# Shaping an antibody Fv against fluoroacetyl-CoA thioesterase

The target, a bacterial fluoroacetyl-CoA thioesterase: MELKAGMTAKAELLVDKTCTADVWGSGNLEVLSTPRLIALMEQAATEVLKGRLEEGMTSVGTSIKMSHTAATPIGLTVWAEAKLLSFSGRTFEFYIKAFDEAGSIGEAEHTRAAVKIERFMEKVLAKRK

The starting Fv: VH: QVQLQESGPGLVKPSETLSLTCTVSGFSVSGAEWHWVRQAPGKGLEWLGVIDNPGKFSYNTPFTSRLTISVDTSKNQFSLKLSSVTAADTAVYYCARQDFVEFDHWGQGTLVTVSS VL: EIVLTQSPDFQSVTPKEKVTITCRASQSVSKILHWYQQKPDQSPKLLIKHASQLESGIPSRFSGSGSGTDFTLTINSLEAEDAATYYCQQYRFGLVTFGQGTKLEIK

The predicted pose of the binder on its target:
Amino acid sequence: MELKAGMTAKAELLVDKTCTADVWGSGNLEVLSTPRLIALMEQAATEVLKGRLEEGMTSVGTSIKMSHTAATPIGLTVWAEAKLLSFSGRTFEFYIKAFDEAGSIGEAEHTRAAVKIERFMEKVLAKRK
Amino acid sequence: QVQLQESGPGLVKPSETLSLTCTVSGFSVSGAEWHWVRQAPGKGLEWLGVIDNPGKFSYNTPFTSRLTISVDTSKNQFSLKLSSVTAADTAVYYCARQDFVEFDHWGQGTLVTVSS
Amino acid sequence: EIVLTQSPDFQSVTPKEKVTITCRASQSVSKILHWYQQKPDQSPKLLIKHASQLESGIPSRFSGSGSGTDFTLTINSLEAEDAATYYCQQYRFGLVTFGQGTKLEIK
């Protein structure tokens, strides 16, 4: 399958206790934690690339700049939609929108890089000695 | 092949309600966010508001008390109602489809004149 | 509210000239800035999306640049058919604004 700018994908999450700020250590309230929302946003971006990278490759996130502008309680669904705005070489730029059942809860700029899995992990694990 | 067409009365009396419908063909109204934008004669584009599936909407602040946007999935249409109109509401009204964050399809526009 | 200010409001131009139009946002809009062309008695037409990406079917003499608050639309050899009003548009968190417009007329 051929990758093109303008492609989109979604990811969803039902907010439960495992997702909340008090459990994630990012706050004291039983609301969707910002780190968990960021993970959902990255997941949406990876879905855009799924099946469209060369065999033996995956993508890694290299940066994210985001705003989390509304809280979501346990029991509601959150979704993120990512759009591939551009790519050059092995670098991919995304814009991501996120919503709960009441409206917008956040947006992000996100960059990912394609890596060769085997070589990338070899270098990572070499840090162990 | 996506087409949008505005329809409704071209003349509305002051203090009455302006009502317009956008008919969507070649695409399901449930599959996108839909906007109303207007343009007074000789003036620029003014965003009015947006509706999505399942019918949640947001609008430009000056219109908060007067504007309603609705969707009818069975007819593949979305609609605008603007209450308590004055001569200042005379404009060409456009419907438009949002593609993620930009407007990729626009209707032809329909002129609505507010006059006694 | 994010305000988009275009410059100039009006410009009289000669064919074959390079023309530059600017759009300045009151707050950062990242790369989420789009350009539309509107000819007399016609609907707006998307030219450039995401600051710099040319829409399919738009001539390559049009280009866009910028990020954050300062954006530019360039026409690199004006043709007579490019006489129109140009608008920038931003989107953030479900809310939309347009610039006031820049009208280009042929001299």

The site lies mostly on target strands, where L85 and Y95 sit among charged residues, including E81, K83, K97, E107 and E109. Binder residues are marked VH or VL, and numbering runs sequentially along each chain. All structures and binding effects here are computed, not measured.

## Trial 1

Would the Fv bind better or worse after VH K56→W, VL F93→H and VL G94→R?

Result: Far worse, by prediction. In the starting design, VH K56 in CDR-H2 hydrogen-bonds to the backbone of target E101. In CDR-L3, VL F93 rests against target S67, T69, G106 and E107, while VL G94 grazes target E107. The variant cannot be placed reliably, so the damaging replacement is unknown. The starting design remains the current lead.

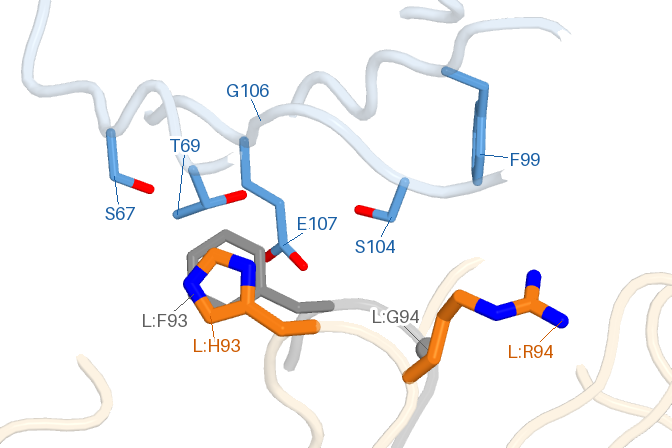
VL F93→H and G94→R, with old side chains gray and new ones orange, beside target S67, T69 and E107 in blue. In every panel, a dashed line is a polar contact in that particular model; the description keeps to bonds found in a majority of the models.

## Trial 2

Is the combination VL S30→G, K31→S and R92→S affinity-enhancing, affinity-reducing or affinity-neutral?

Result: Affinity-neutral, as modelled. In CDR-L1, VL position 30 loses its hydrogen bond to target E109, and VL position 31 trades a salt bridge with target E93 for hydrogen bonds to target S86 and E93. VL position 92 stays marginal. Elsewhere, VL I32 gains contact with target E109 and VH E102 loses its salt bridge to target K83. Gains and losses may cancel, and nothing is kept.

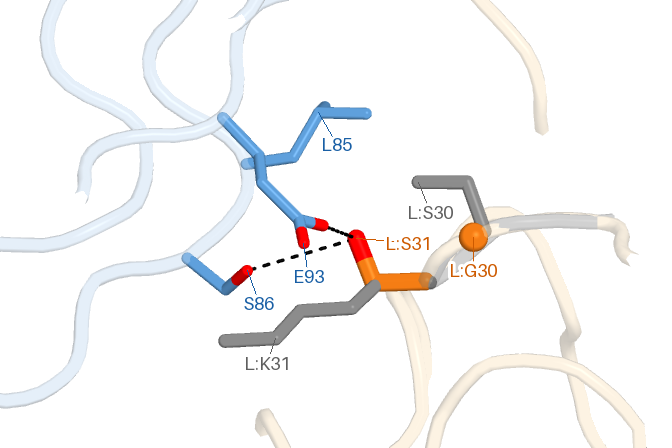
VL K31→S and S30→G near target L85, S86 and E93, with the old binder laid onto the new pose.

## Trial 3

Do VL R92→T and F93→N strengthen the hold on the target?

Result: No, predicted binding gets much weaker. VL R92 only brushes the target, whereas VL F93 supplies packing and a backbone hydrogen bond to target E107. Exchanging its ring for a small amide is the likelier cause, though the variant yields no dependable structure. The current lead stands.

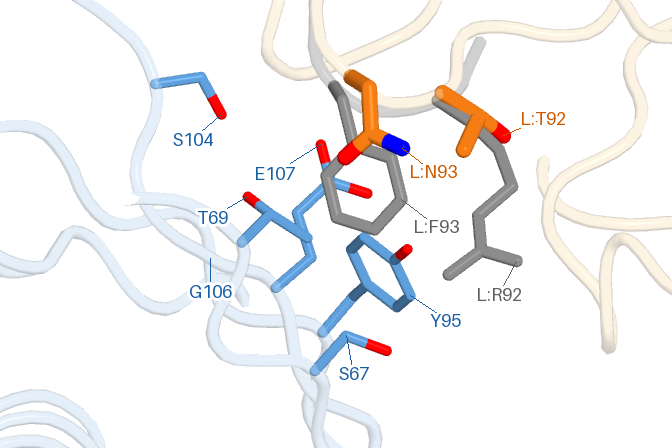
VL F93→N and R92→T laid onto the earlier pose, near target S67, T69, Y95 and E107.

## Trial 4

Would binding be better or worse after VL Q53→T and R92→S?

Result: Neither, it is expected to be similar. VL position 53, in CDR-L2, skims target L85 before and after, and VL position 92 gives up only faint contacts. VL Y91 and F93 gain some packing, but the latter loses its backbone bond to target E107. Both replaced residues appear peripheral here, and the pair is not adopted.

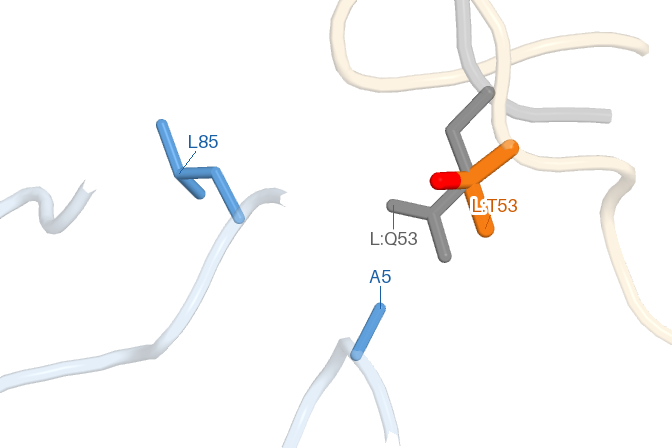
VL Q53→T beside target A5 and L85.

## Trial 5

Are VH E102→D and VL K31→H, taken together, affinity-enhancing, affinity-reducing or affinity-neutral?

Result: Strongly affinity-reducing, by prediction. Both original residues form salt bridges, VH E102 in CDR-H3 with target K83 and VL K31 with target E93. Aspartate has less reach and histidine is mostly uncharged, so both bridges may suffer. Yet trial 2 loses both harmlessly, and without a reliable pose the explanation stays incomplete. Neither replacement is kept.

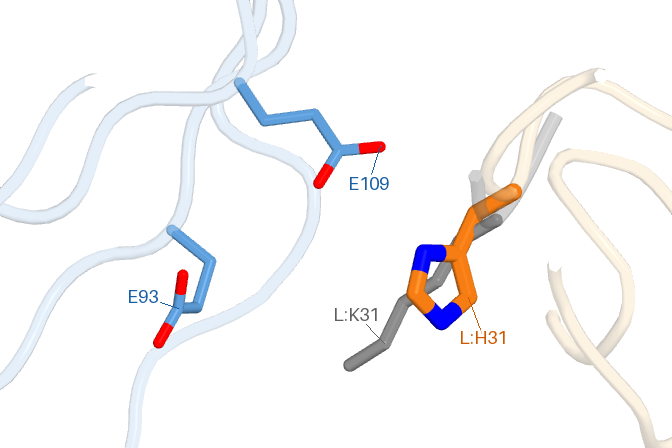
VL K31→H beside target E93 and E109.

## Trial 6

Do VH Q98→L and VL Q53→T tighten the Fv's grip?

Result: Yes, they strengthen computed binding. VH Q98, in CDR-H3, grazes target K97, while the leucine makes no lasting target contact. VL T53 still just reaches target L85. These contacts do not explain the gain, and neither replacement is tested alone. Both enter the current lead.

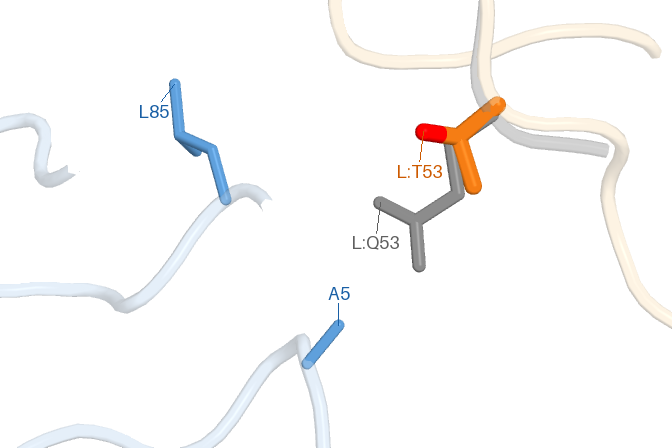
VL Q53→T with target A5 and L85.

## Trial 7

Would the Fv bind better or worse after VH N53→R, VH P54→A and VL H50→A?

Result: Better, according to the prediction. Two previously idle CDR-H2 positions engage: VH R53 forms a salt bridge with target E81, and VH A54 lies against target G103. VL A50 keeps the histidine's contact with target L85 but loses its packing and hydrogen bond with target K83.

Nearby, VH D52 gains a hydrogen bond to the backbone of target S104 and VH V101 meets target Y95, although VL S30 lets go of target E109. The added CDR-H2 contacts plausibly help, but credit belongs to the group. All three replacements carry forward.

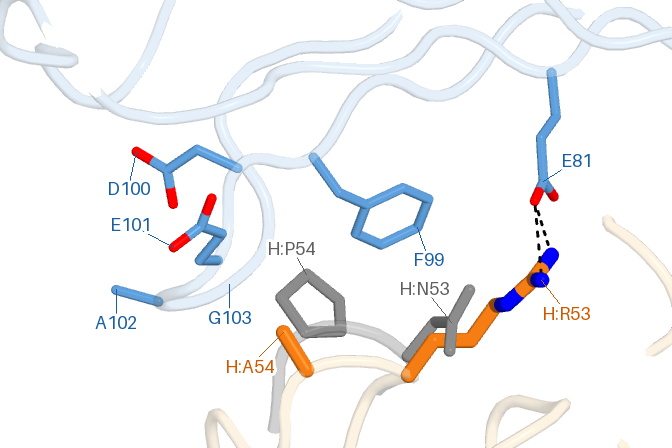
VH P54→A and N53→R near target E81 and G103, with the old binder laid onto the new pose.

## Trial 8

Is the pair VH F100→W and V101→G affinity-enhancing, affinity-reducing or affinity-neutral?

Result: Sharply affinity-reducing, as computed. In CDR-H3, VH F100 nestles among target T8, E81, A82, K83 and K97, and VH V101 touches target Y95. Tryptophan may be too bulky, while glycine removes a side chain and may loosen the loop. No trustworthy pose separates these possibilities, and the current lead is unchanged.

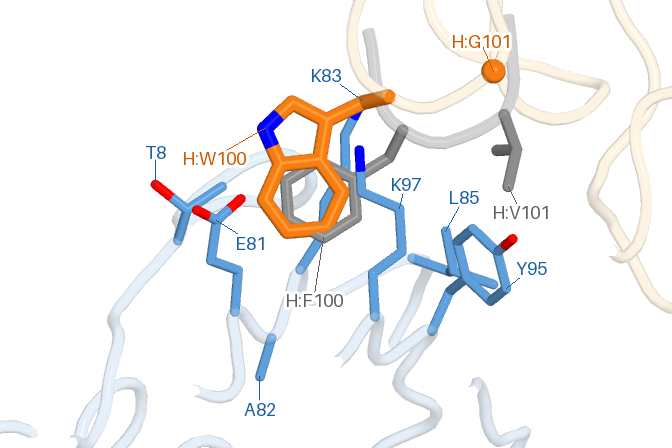
VH F100→W and V101→G among target T8, E81, K83, Y95 and K97.

## Trial 9

Does VL Y91→F strengthen the hold on the target?

Result: No, modelled binding gets far weaker. This CDR-L3 tyrosine contacts target Y95, K97 and E107, hydrogen-bonding to the last two. Phenylalanine keeps only the contact with target Y95, and the bond from VH D52 to target S104 also disappears. Since only a hydroxyl is removed, its bonds to the two charged residues probably anchor the ring. Tyrosine stays.

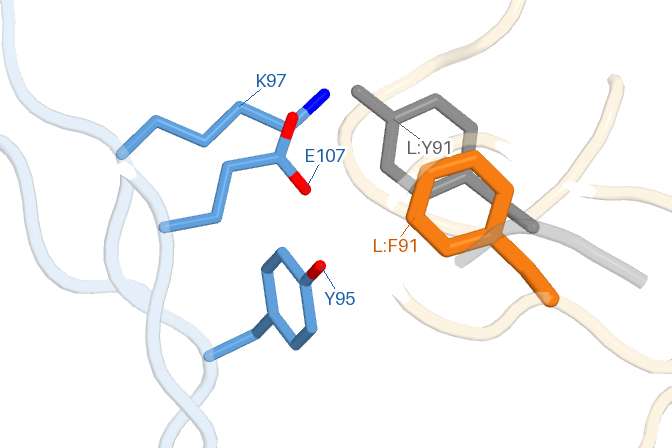
VL Y91→F beside target Y95, K97 and E107.

## Trial 10

Would binding be better or worse after VH R53→K, VH V101→I and VL I32→P?

Result: Much worse, the prediction suggests. VH K53 preserves the salt bridge to target E81, and VH I101 still meets target Y95. VL I32 spans target L85, Y95 and E109, but proline reaches only the tyrosine and may distort CDR-L1. That makes proline the main suspect, though it is not isolated. All three are dropped.

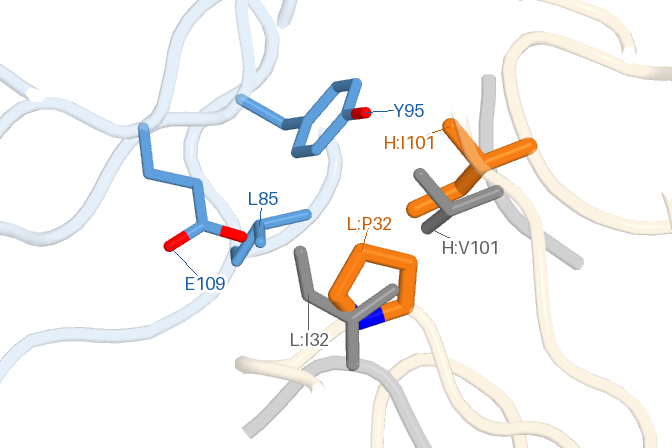
VL I32→P and VH V101→I beside target L85, Y95 and E109.

## Trial 11

Do VH A54→Q and VL F93→R count as affinity-enhancing, affinity-reducing or affinity-neutral?

Result: Heavily affinity-reducing in the model. VH position 54 shifts from target G103 to target W79. VL R93 hydrogen-bonds to target S67, and its backbone bond moves from target Y95 to target E107. Meanwhile, VH D52 loses target S104 and VH F100 loses target T8. The new contacts seem not to compensate for a shifted fit, and the current lead stands.

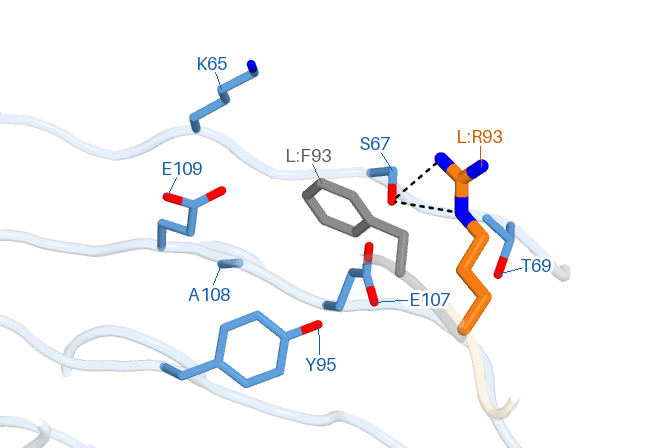
VL F93→R among target S67, T69, Y95 and E107.

## Trial 12

Do VH D99→E, VH E102→S and VL F93→W strengthen binding?

Result: No, it is predicted to get far weaker. Target K83 is held by salt bridges from VH D99 and E102, plus a backbone hydrogen bond from VH D99. Afterwards, of these three, only a salt bridge from VH E99 remains. VL W93 lies against target K65, M66 and E107, with its backbone bond moved from target Y95 to target E107. Either the looser hold on the lysine or the larger ring could be responsible. None is kept.

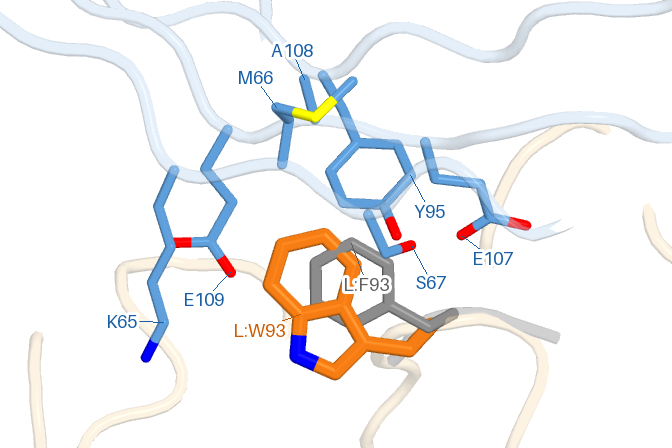
VL F93→W among target K65, M66, Y95 and E107.

## Trial 13

Would the Fv bind better or worse after VL R92→S alone?

Result: Better, as computed. In the current lead, VL R92 forms a salt bridge with target E109 but also sits near the positively charged target K65. Serine makes no persistent contact. VL S30 regains its hydrogen bond to target E109, while VH D52 loses its bond to target S104.

Relief of repulsion may outweigh the lost bridge. This would fit trials 2 and 4, where the arginine is only marginally engaged and its removal, alongside other replacements, is neutral. The serine carries forward.

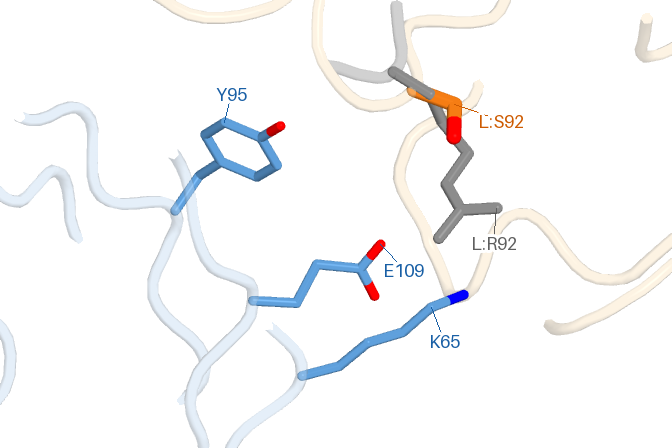
VL R92→S beside target K65, Y95 and E109.

## Trial 14

With VL S92 in place, is VL Y91→F affinity-enhancing, affinity-reducing or affinity-neutral?

Result: Affinity-reducing, by prediction. The hydrogen bonds and packing with target K97 and E107 vanish again, and VL F93 loses its backbone bond to target Y95. New contact between VL K31 and target E93 apparently cannot make up for the hydroxyl. Tyrosine is retained.

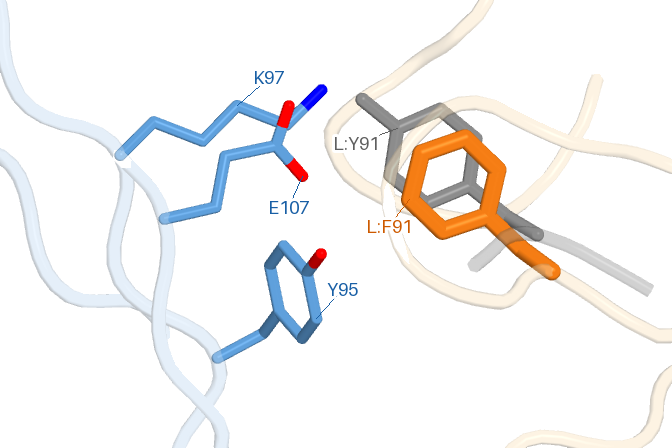
VL Y91→F with target Y95, K97 and E107.

## What this target wants

The best design of the series: VH: QVQLQESGPGLVKPSETLSLTCTVSGFSVSGAEWHWVRQAPGKGLEWLGVIDRAGKFSYNTPFTSRLTISVDTSKNQFSLKLSSVTAADTAVYYCARLDFVEFDHWGQGTLVTVSS VL: EIVLTQSPDFQSVTPKEKVTITCRASQSVSKILHWYQQKPDQSPKLLIKAASTLESGIPSRFSGSGSGTDFTLTINSLEAEDAATYYCQQYSFGLVTFGQGTKLEIK

It carries VH N53→R, P54→A and Q98→L with VL H50→A, Q53→T and R92→S, and is predicted to bind far better than the start.

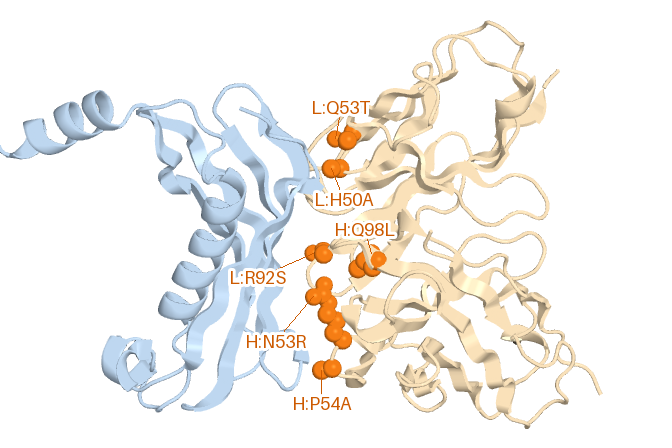
The final complex, with the target pale blue, the binder pale orange and side chains that differ from the start as orange spheres.

The predictions favor three aromatic residues against the target's strands. VH F100 sits among target T8, E81, K83 and K97, VL F93 covers target K65 to S67 and E107 to E109, and VL Y91 bonds to target K97 and E107. The tyrosine has the cleanest evidence, since it is replaced alone. Around these rings, aliphatic VH V101, VL I32 and VL A50 cover the patch formed by target L85 and Y95.

They also favor complementary charges: acidic VH D99 and E102 at target K83, VH E33 at target K97, and basic VH R53 at target E81. Near target K65, small neutral VL S92 is preferred to arginine.

They disfavor removing the VL Y91 hydroxyl. With less certainty, because these changes come in groups, they also disfavor replacing VL F93, putting proline at VL position 32, pairing VH W100 with G101, or disturbing the two acids around target K83.